# Design review: a minibinder against a bacterial Activator of Hsp90 ATPase homologue 1/2-like C-terminal domain-containing protein

Target sequence: MTIEFTVSDIIPASPQEIYDTWLDSHGHSRMTGSPAHATANVGDSFDAWEGHITGKNLELEPGKRIVQSWRAADYTESDGHSQIEVALEPAEGGTKITLTHRNVPDNQTGHQAGWLSHYFEPMKHYFGESK

Starting binder: QAFVELFADASPDREAIRRALKRLEWILTMKFGDEMSPEEMRRMFEQYLERFEEAKSPEEFREIARELYRAFEEHVEEQRRQ

A model of the two together, with the target as the first chain:
């Protein structure tokens, strides 16, 4: 059994800035506060959170959309990979970021909270401080 | 077992401990955070914080992390039995 959810927030940066930062090793590392390695090339692997998260870039639309396979190190062998889709739309105050996480193993009952507390909140601080 | 190996390179210096604690918080949140309130998670984490800060070796850090992870697991399992 798997679960699927969507979370969203407003981030004080342009869609292109968020896109570029998400897919850049230094930028991703700085906005989360944990080491990551990423590129902006379809088919390339990425990792985040000192290797706890791994995956691949599946579909990329510059400044608009990022689709990545996504797997935590504590997924079991039978769980396979989950998938995230990040949509970026201009909005008052910056960008509306909408993240849909699909095929999440049903024993991973914290991913929604994690995206809010460890991605969206730090991202708001990171991009807000750059002003 | 696999959980503890994620901290195999933790060192006793202050910056490395800070990074390891941030990663542990991430792991526990991503695993259990929808089944525990942020306040419950914070309280459980705080019970171990002094021990983490006083850890003198990667092995001590890993043992404390294992205890905390098991405490989270047990808490969630207890809730599921109800």
């Amino acid at each position: 059994m798997t679960i699927e959810f969507t979370v969203s927030d407003i981030i004080p940066a342009s869609p292109q800035e968020i896109y570029d930062t998400w897919l850049d090793s230094h930028g991703h590392s700085r906005m989360t506060g944990s080491p990551a390695h990423a590129t902006a090339n379809v088919g390339d692997s990425f990792d985040a959170w000192e290797g706890h998260i791994t995956g691949k870039n599946l579909e990329l639309e510059p400044g608009k959309r990022i689709v990545q396979s996504w797997r935590a190190a504590d997924y079991t062998e039978s769980d396979g990979h989950s998938q995230i889709e990040v949509a970026l739309e201009p909005a008052e105050g910056g960008t509306k970021i909408t993240l849909t996480h699909r095929n999440v193993p049903d024993n991973q009952t914290g991913h929604q909270a994690g995206w809010l507390s460890h991605y969206f909140e730090p991202m708001k601080h990171y991009f807000g401080e750059s002003k | 077992q696999a959980f503890v190996e994620l901290f195999a390179d933790a060192s006793p210096d202050r910056e490395a401990i800070r990074r390891a604690l941030k990663r542990l918080e991430w792991i526990l949140t991503m695993k259990f955070g929808d089944e525990m309130s942020p306040e419950e998670m914070r309280r459980m984490f705080e019970q171990y914080l002094e021990r983490f800060e006083e850890a003198k070796s990667p092995e001590e850090f890993r043992e404390i992390a294992r205890e905390l992870y098991r405490a989270f697991e047990e808490h969630v399992e207890e809730q599921r039995r109800q």

All structures and binding outcomes here are computed predictions that no experiment has tested.

## Glu25Phe and Lys31Arg

The starting binder is the first reference. On its second helix, Glu25 rests against target His118, while Lys31 forms a salt bridge with target Asp74 and backbone hydrogen bonds with Thr109. Probably, Glu25Phe with Lys31Arg leaves the binder holding the target less tightly, as modelled. The mutant has no reliable bound position, so contacts cannot show which edit is responsible.

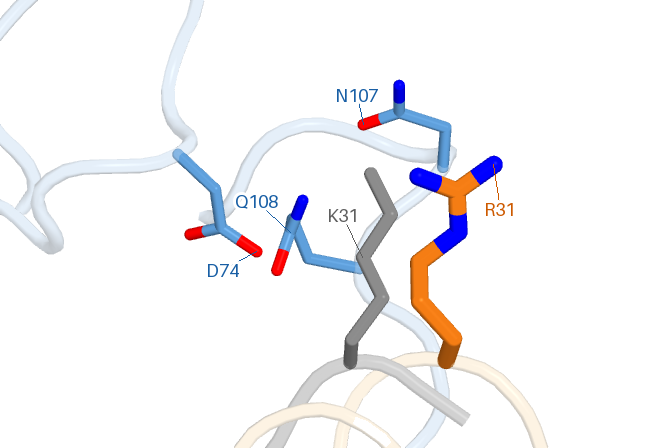
Lys31Arg beside target Asp74, Asn107 and Gln108, with the old side chain gray, the new one orange and target residues blue. Only one of the repeated predictions is pictured each time, with dashes for its possible hydrogen bonds; the discussion ignores those that don't recur across predictions.

## Phe32Leu and Asp34Tyr

Binder Phe32, at the end of helix 2, only grazes target Thr109 and Gly110. Asp34, in the following loop, hydrogen bonds to the target backbone at Thr109, Gln112 and Ala113. Phe32Leu and Asp34Tyr, applied to this binder, yield a looser predicted complex than the reference. Its geometry is uncertain, though a bulky tyrosine may be unable to reproduce aspartate's short polar contacts.

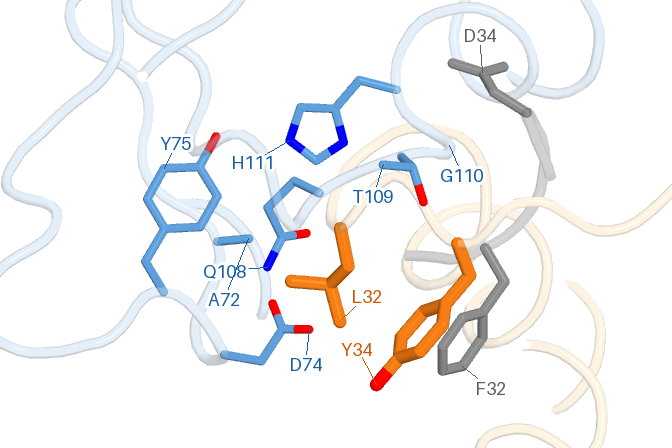
Asp34Tyr and Phe32Leu laid onto the reference pose, near target Asp74, Thr109, Gly110 and His111.

## Lys31Arg and Asp34Leu

This mutant changes binder Lys31, the partner of target Asp74, and binder Asp34, which lies along target Thr109, Gly110 and Gln112. With Lys31Arg and Asp34Leu, predicted binding weakens. No dependable interface emerges. Leucine's side chain cannot hydrogen bond, which is a plausible cost, but the arginine may also contribute.

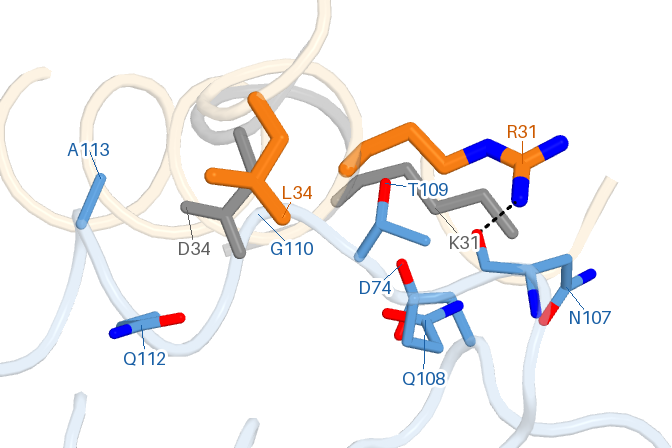
Lys31Arg and Asp34Leu with target Asp74, Thr109, Gln112 and Ala113.

## Thr29Ile and Lys31Arg

Binder Thr29 sits on helix 2 against target His118, and Lys31 pairs with target Asp74. Flag on Thr29Ile with Lys31Arg: possible loss of predicted affinity. The new contacts cannot be trusted. Every mutant containing Arg31 has fallen behind, suggesting that positive charge alone is not enough there, although that edit never appears by itself.

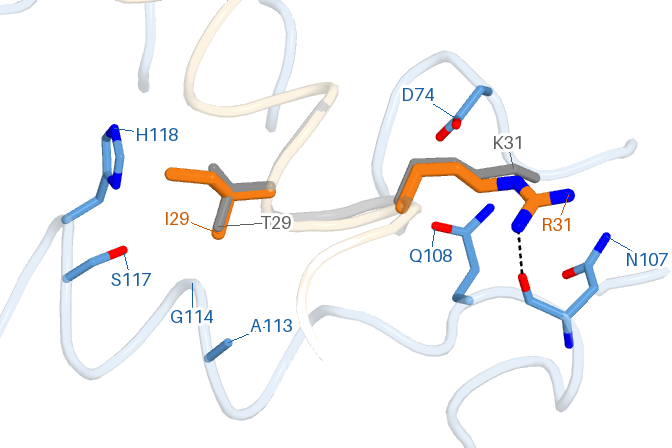
Lys31Arg and Thr29Ile with target Asp74, Ala113, Ser117 and His118.

## Lys22Arg and Met30Leu

On helix 2, binder Lys22 touches target Gly33 and Trp49. Binder Met30 nestles against target Trp70, His111 and Gly114, with backbone hydrogen bonds to Gly110 and His111. Lys22Arg with Met30Leu is predicted to leave the binder gripping the target far more tightly, and this mutant becomes the reference.

Arg22 keeps the lysine's contacts and adds a hydrogen bond to the backbone of target Thr32. Leu30 retains target Trp70, Gly110 and His111 but gives up Gly114, which binder Trp26 now touches. Binder Arg23 gains a bond to the target's Trp49 backbone, while binder Lys31 loses its bonds to Thr109. Arginine's reach and leucine's less flexible hydrophobic shape may both help seat the helix, but their shares cannot be separated.

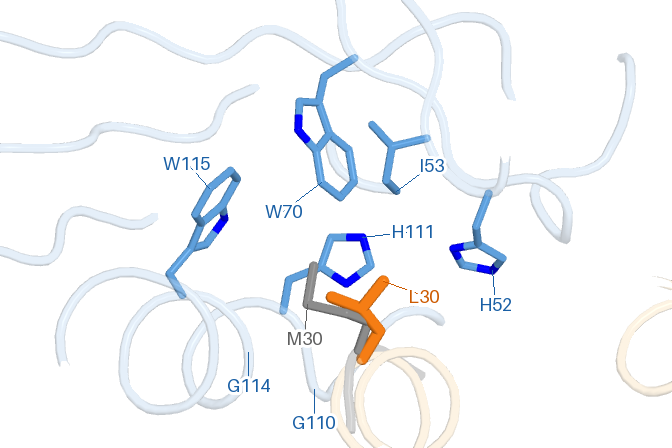
Met30Leu among target Trp70, Gly110, His111 and Gly114.

## Ala20Lys and Leu30His

Binder Ala20, on helix 2, brushes target Glu50, while Leu30 lies against target Trp70 and His111. Applied to the new reference, Ala20Lys and Leu30His yield a far looser binder in the prediction. The mutant settles into no clear binding mode. A polar imidazole may be poorly suited to the site that leucine fills, though the added lysine cannot be cleared.

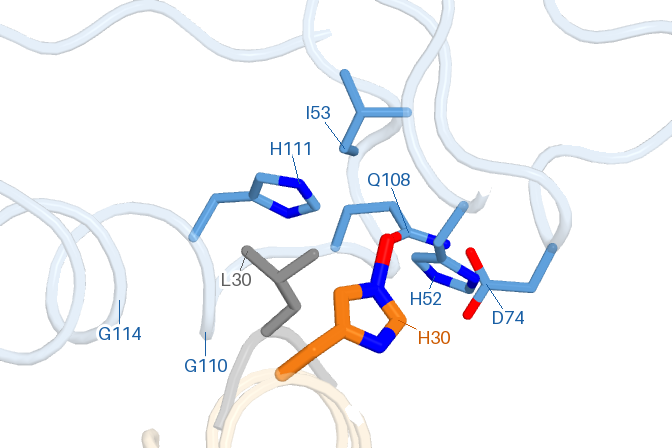
Leu30His near target His52, Ile53, Gly110 and His111.

## Arg23His and Ile27Leu

In the middle of helix 2, binder Arg23 hydrogen bonds to the backbone of target Trp49 and Glu50, and Ile27 leans on target His52. With Arg23His and Ile27Leu, computed binding weakens sharply. The bound arrangement is unresolved. Histidine, shorter and mostly neutral, may fail to reach this acidic loop, and leucine's different branching could also matter.

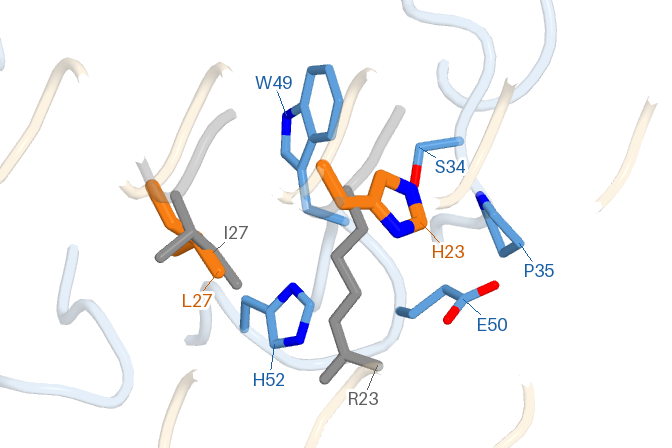
Arg23His and Ile27Leu with target Trp49, Glu50 and His52.

## Ile27His and Gly33Ile

Binder Ile27 contacts target His52, and binder Gly33, just past helix 2, lies at the fringe of target Gly110 and Ala113. Flag on Ile27His with Gly33Ile: possible large loss of modelled affinity. There is no trustworthy complex to inspect. Histidine may spoil a nonpolar contact, or isoleucine may strain a turn that relies on glycine's flexibility.

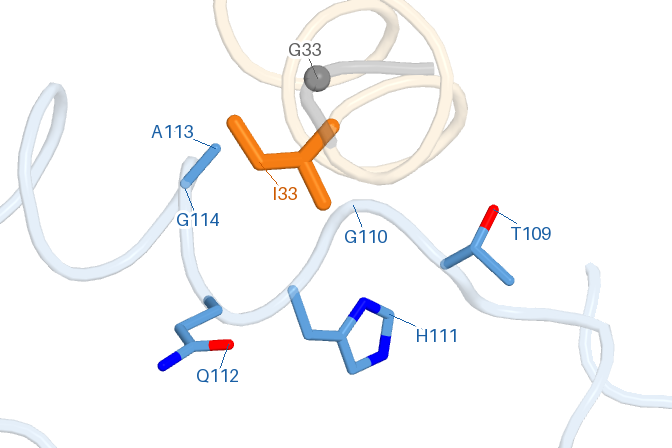
Gly33Ile laid onto the reference pose, beside target Thr109, Gly110 and Ala113.

## Leu6Glu and Trp26Phe

Binder Leu6, on helix 1, has no consistent target contact in the reference. Trp26, central on helix 2, touches target Trp49, His52, Ile53, Trp70, Gly114, His118 and Tyr119, and hydrogen bonds to His52. Probably, Leu6Glu with Trp26Phe leaves the binder more tightly bound, going by the prediction, and both edits are carried forward.

Phe26 keeps only target Trp49, His52, Ile53 and His118, and Glu6 now supplies a hydrogen bond to His52. The edits may be complementary, with the smaller ring filling the aromatic site while glutamate takes over the polar role. A longer list of contacts need not mean a better fit.

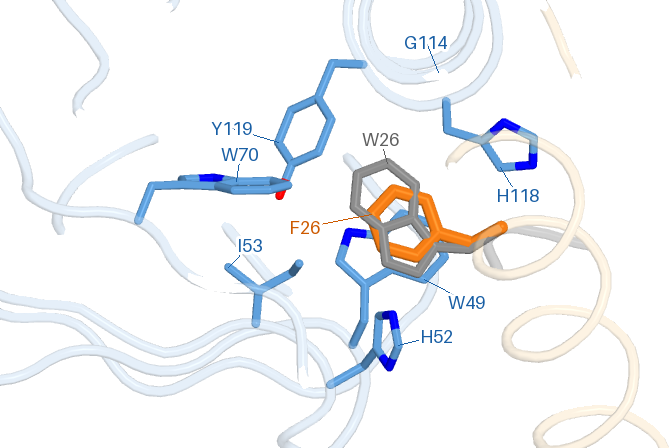
Trp26Phe among target Trp49, His52, Ile53 and His118.

## Gln1Leu and Arg23Lys

Gln1, at the binder's N-terminus, makes no lasting contact with the target. Binder Arg23 lies against target Glu50 and bonds to the Trp49 backbone. Gln1Leu and Arg23Lys, applied to this binder, yield a tighter predicted complex, which becomes the reference.

Lys23 runs along target Trp49 and Glu50, and its hydrogen bond goes to the Glu50 backbone. Leu1 stays out of the interface, so a better fit of lysine to this loop is the likelier explanation, although neither edit is isolated.

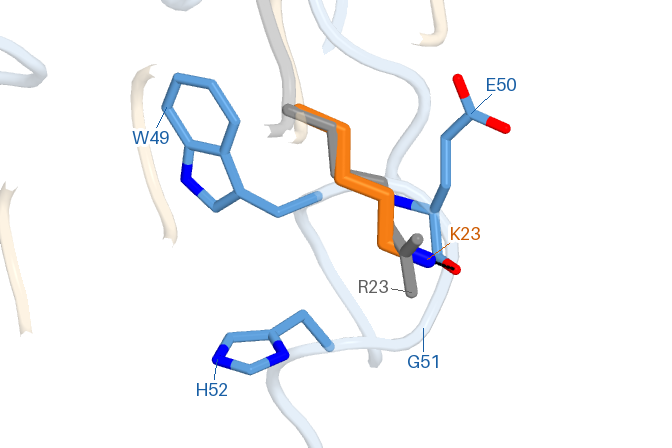
Arg23Lys beside target Trp49, Glu50, Gly51 and His52.

## Glu25Ser and Phe32Leu

Binder Glu25 rests on target His118, while Phe32 now has no regular target partner. With Glu25Ser and Phe32Leu, binding is expected to weaken greatly.

Ser25 hydrogen bonds to His118, and binder Lys23 gains a salt bridge with target Glu50. However, binder Glu6 loses target His52, and Arg22 shifts its bond from target Thr32 to Gly33. Such distant changes suggest that the binder sits differently, perhaps because Phe32 supports its fold.

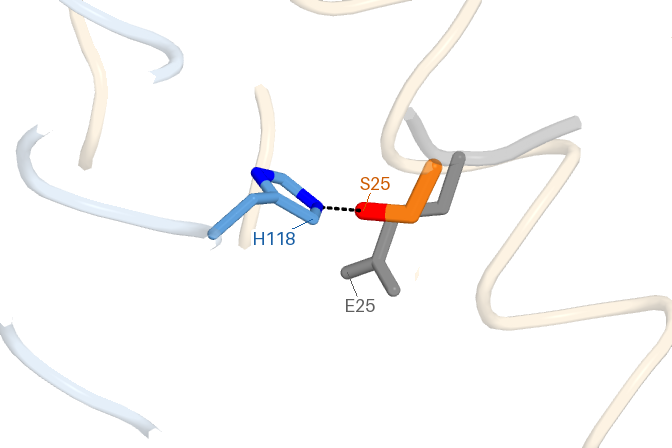
Glu25Ser beside target His118.

## Glu25Ser and Glu54Ala

The same edit beside target His118 now accompanies one at binder Glu54, on helix 3 and outside the interface. Flag on Glu25Ser with Glu54Ala: possibly no real change in predicted affinity. The reference stays.

Ser25 again hydrogen bonds to His118, apparently an even trade for glutamate's contact. Unless Ala54 compensates for a hidden cost, this points to Phe32Leu as the main liability in the previous mutant.

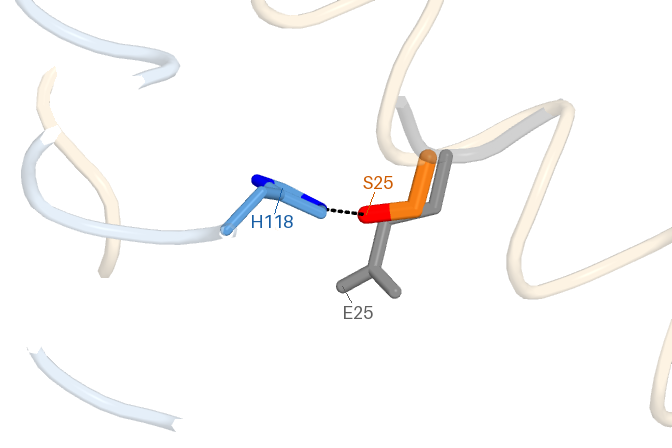
Glu25Ser and target His118 in this mutant.

## Ala20Ile and Ile27Arg

Binder Ala20 is only just within reach of target Glu50, and Ile27 meets target His52. Ala20Ile with Ile27Arg is computed to leave the binder much less tightly bound.

Ile20 finds no stable target partner. Arg27 still touches His52, but binder Glu6 loses that histidine and Lys23 comes away from target Trp49. The long, charged arginine may disturb the arrangement around His52, although added bulk at position 20 could contribute.

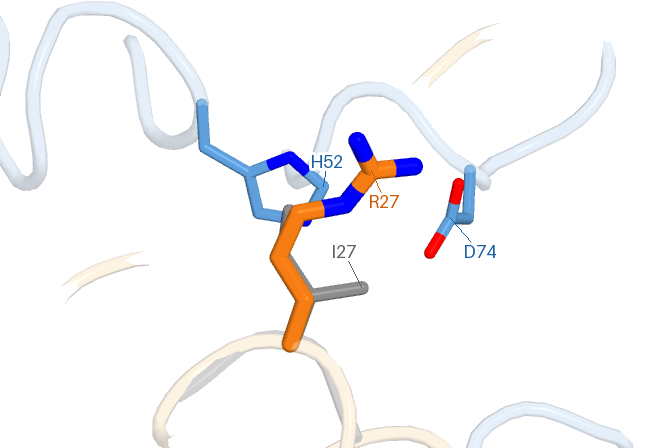
Ile27Arg with target His52 and Asp74.

## Glu25Asp and Phe26Ile

Binder Glu25 and Phe26 both touch target His118, and Phe26 also meets target Trp49, His52 and Ile53. Applied to the reference, Glu25Asp and Phe26Ile yield a far looser modelled complex. Its placement is too uncertain to assign contacts. Since position 25 appears to tolerate serine, the stronger suspect is the exchange of a flat ring for branched isoleucine.

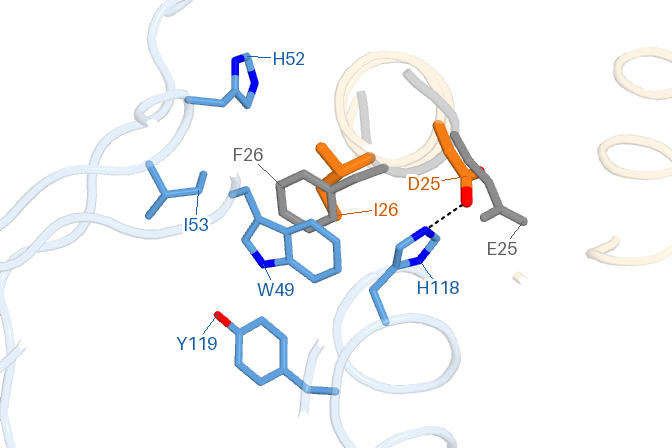
Phe26Ile and Glu25Asp with target Trp49, His52, Ile53 and His118.

## Glu6Ala and Glu25Leu

Binder Glu6 hydrogen bonds to target His52, and Glu25 lies against target His118. With Glu6Ala and Glu25Leu, predicted binding weakens.

Ala6 no longer engages the target, Leu25 only skims His118, and binder Arg22 moves its bond from target Thr32 to Gly33. Losing the His52 bond is a plausible cause, but the poorer His118 contact may add to it.

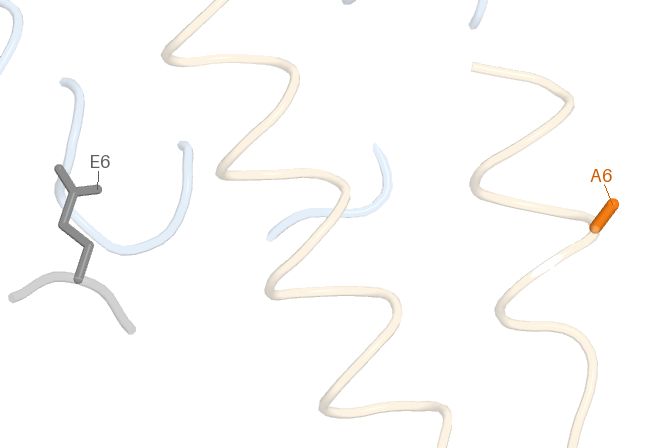
Glu6Ala with the old binder laid onto the new pose, and no target residue close enough to draw.

## Lys23Arg and Leu30Ala

Binder Lys23 lines target Trp49 and Glu50, while Leu30 touches target His111 and shares a backbone hydrogen bond with Gly110. Flag on Lys23Arg with Leu30Ala: possible large drop in computed affinity.

Arg23 returns to bonding with the Trp49 backbone, Ala30 keeps leucine's partners, and binder Asp34 gains contact with target Gly110. These contacts do not explain so large a loss. Arg23 served in earlier references, so space left empty by alanine is a likely factor.

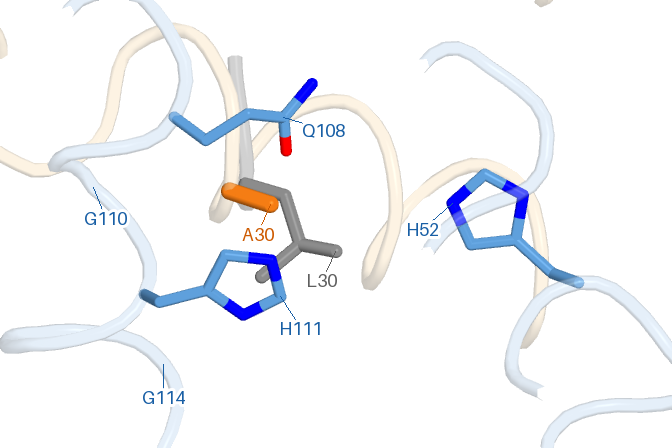
Leu30Ala near target His52, Gly110, His111 and Gly114.

## Phe26Asn and Asp34Leu

Binder Phe26 sits among target Trp49, His52, Ile53 and His118, and loop residue Asp34 now touches only target Thr109. Probably, Phe26Asn with Asp34Leu leaves the binder with a far weaker predicted hold on the target. No credible bound position is found. A small polar amide would be a poor substitute for a ring in these surroundings, though Asp34Leu also appeared in an earlier unfavorable mutant.

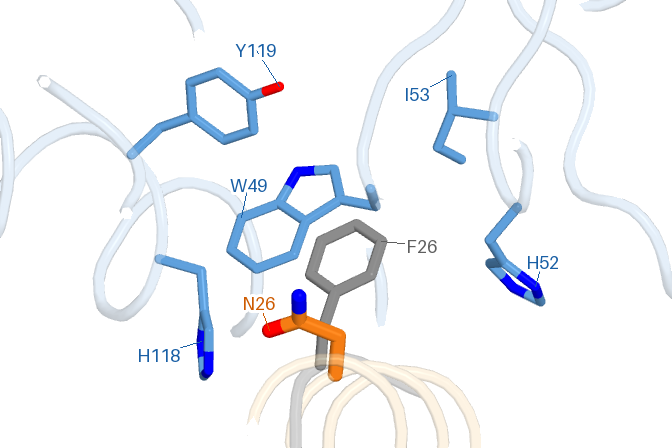
Phe26Asn laid onto the reference pose, among target Trp49, His52, Ile53 and His118.

## The resulting design and the target's preferences

The best design overall is the reference established by Gln1Leu and Arg23Lys, which also carries Leu6Glu, Lys22Arg, Trp26Phe and Met30Leu. It is predicted to bind far better than the starting binder, and its interface is modelled with confidence.

Final binder: LAFVEEFADASPDREAIRRALRKLEFILTLKFGDEMSPEEMRRMFEQYLERFEEAKSPEEFREIARELYRAFEEHVEEQRRQ

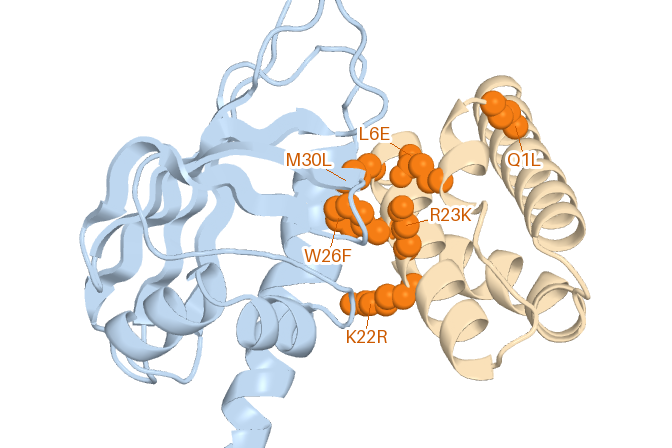
The final complex, with the target pale blue, the binder pale orange and side chains that differ from the start as orange spheres.

The predictions favor a binder whose second helix presents a hydrophobic center. That means an aromatic ring at position 26 against target Trp49, His52, Ile53 and His118, isoleucine at 27 beside target His52, and leucine at 30 against target His111. Glu6 on helix 1 complements Phe26 by hydrogen bonding to His52.

Around that center, they favor long, basic side chains: Arg22 reaching the target's Thr32 backbone, Lys23 along target Trp49 and Glu50, and Lys31 paired with target Asp74. The unedited binder Arg19 adds a salt bridge to Glu50, and Thr29 touches target Ala113 and His118. Position 25 appears to accept either glutamate or serine.

The predictions disfavor mutants that remove the ring at binder position 26, put alanine or histidine at 30, or replace Ile27, Lys31 or the loop residues Gly33 and Asp34. Phe32 also seems worth keeping despite lying outside the interface. Because every mutant carries paired edits, each of these single-position preferences remains an inference.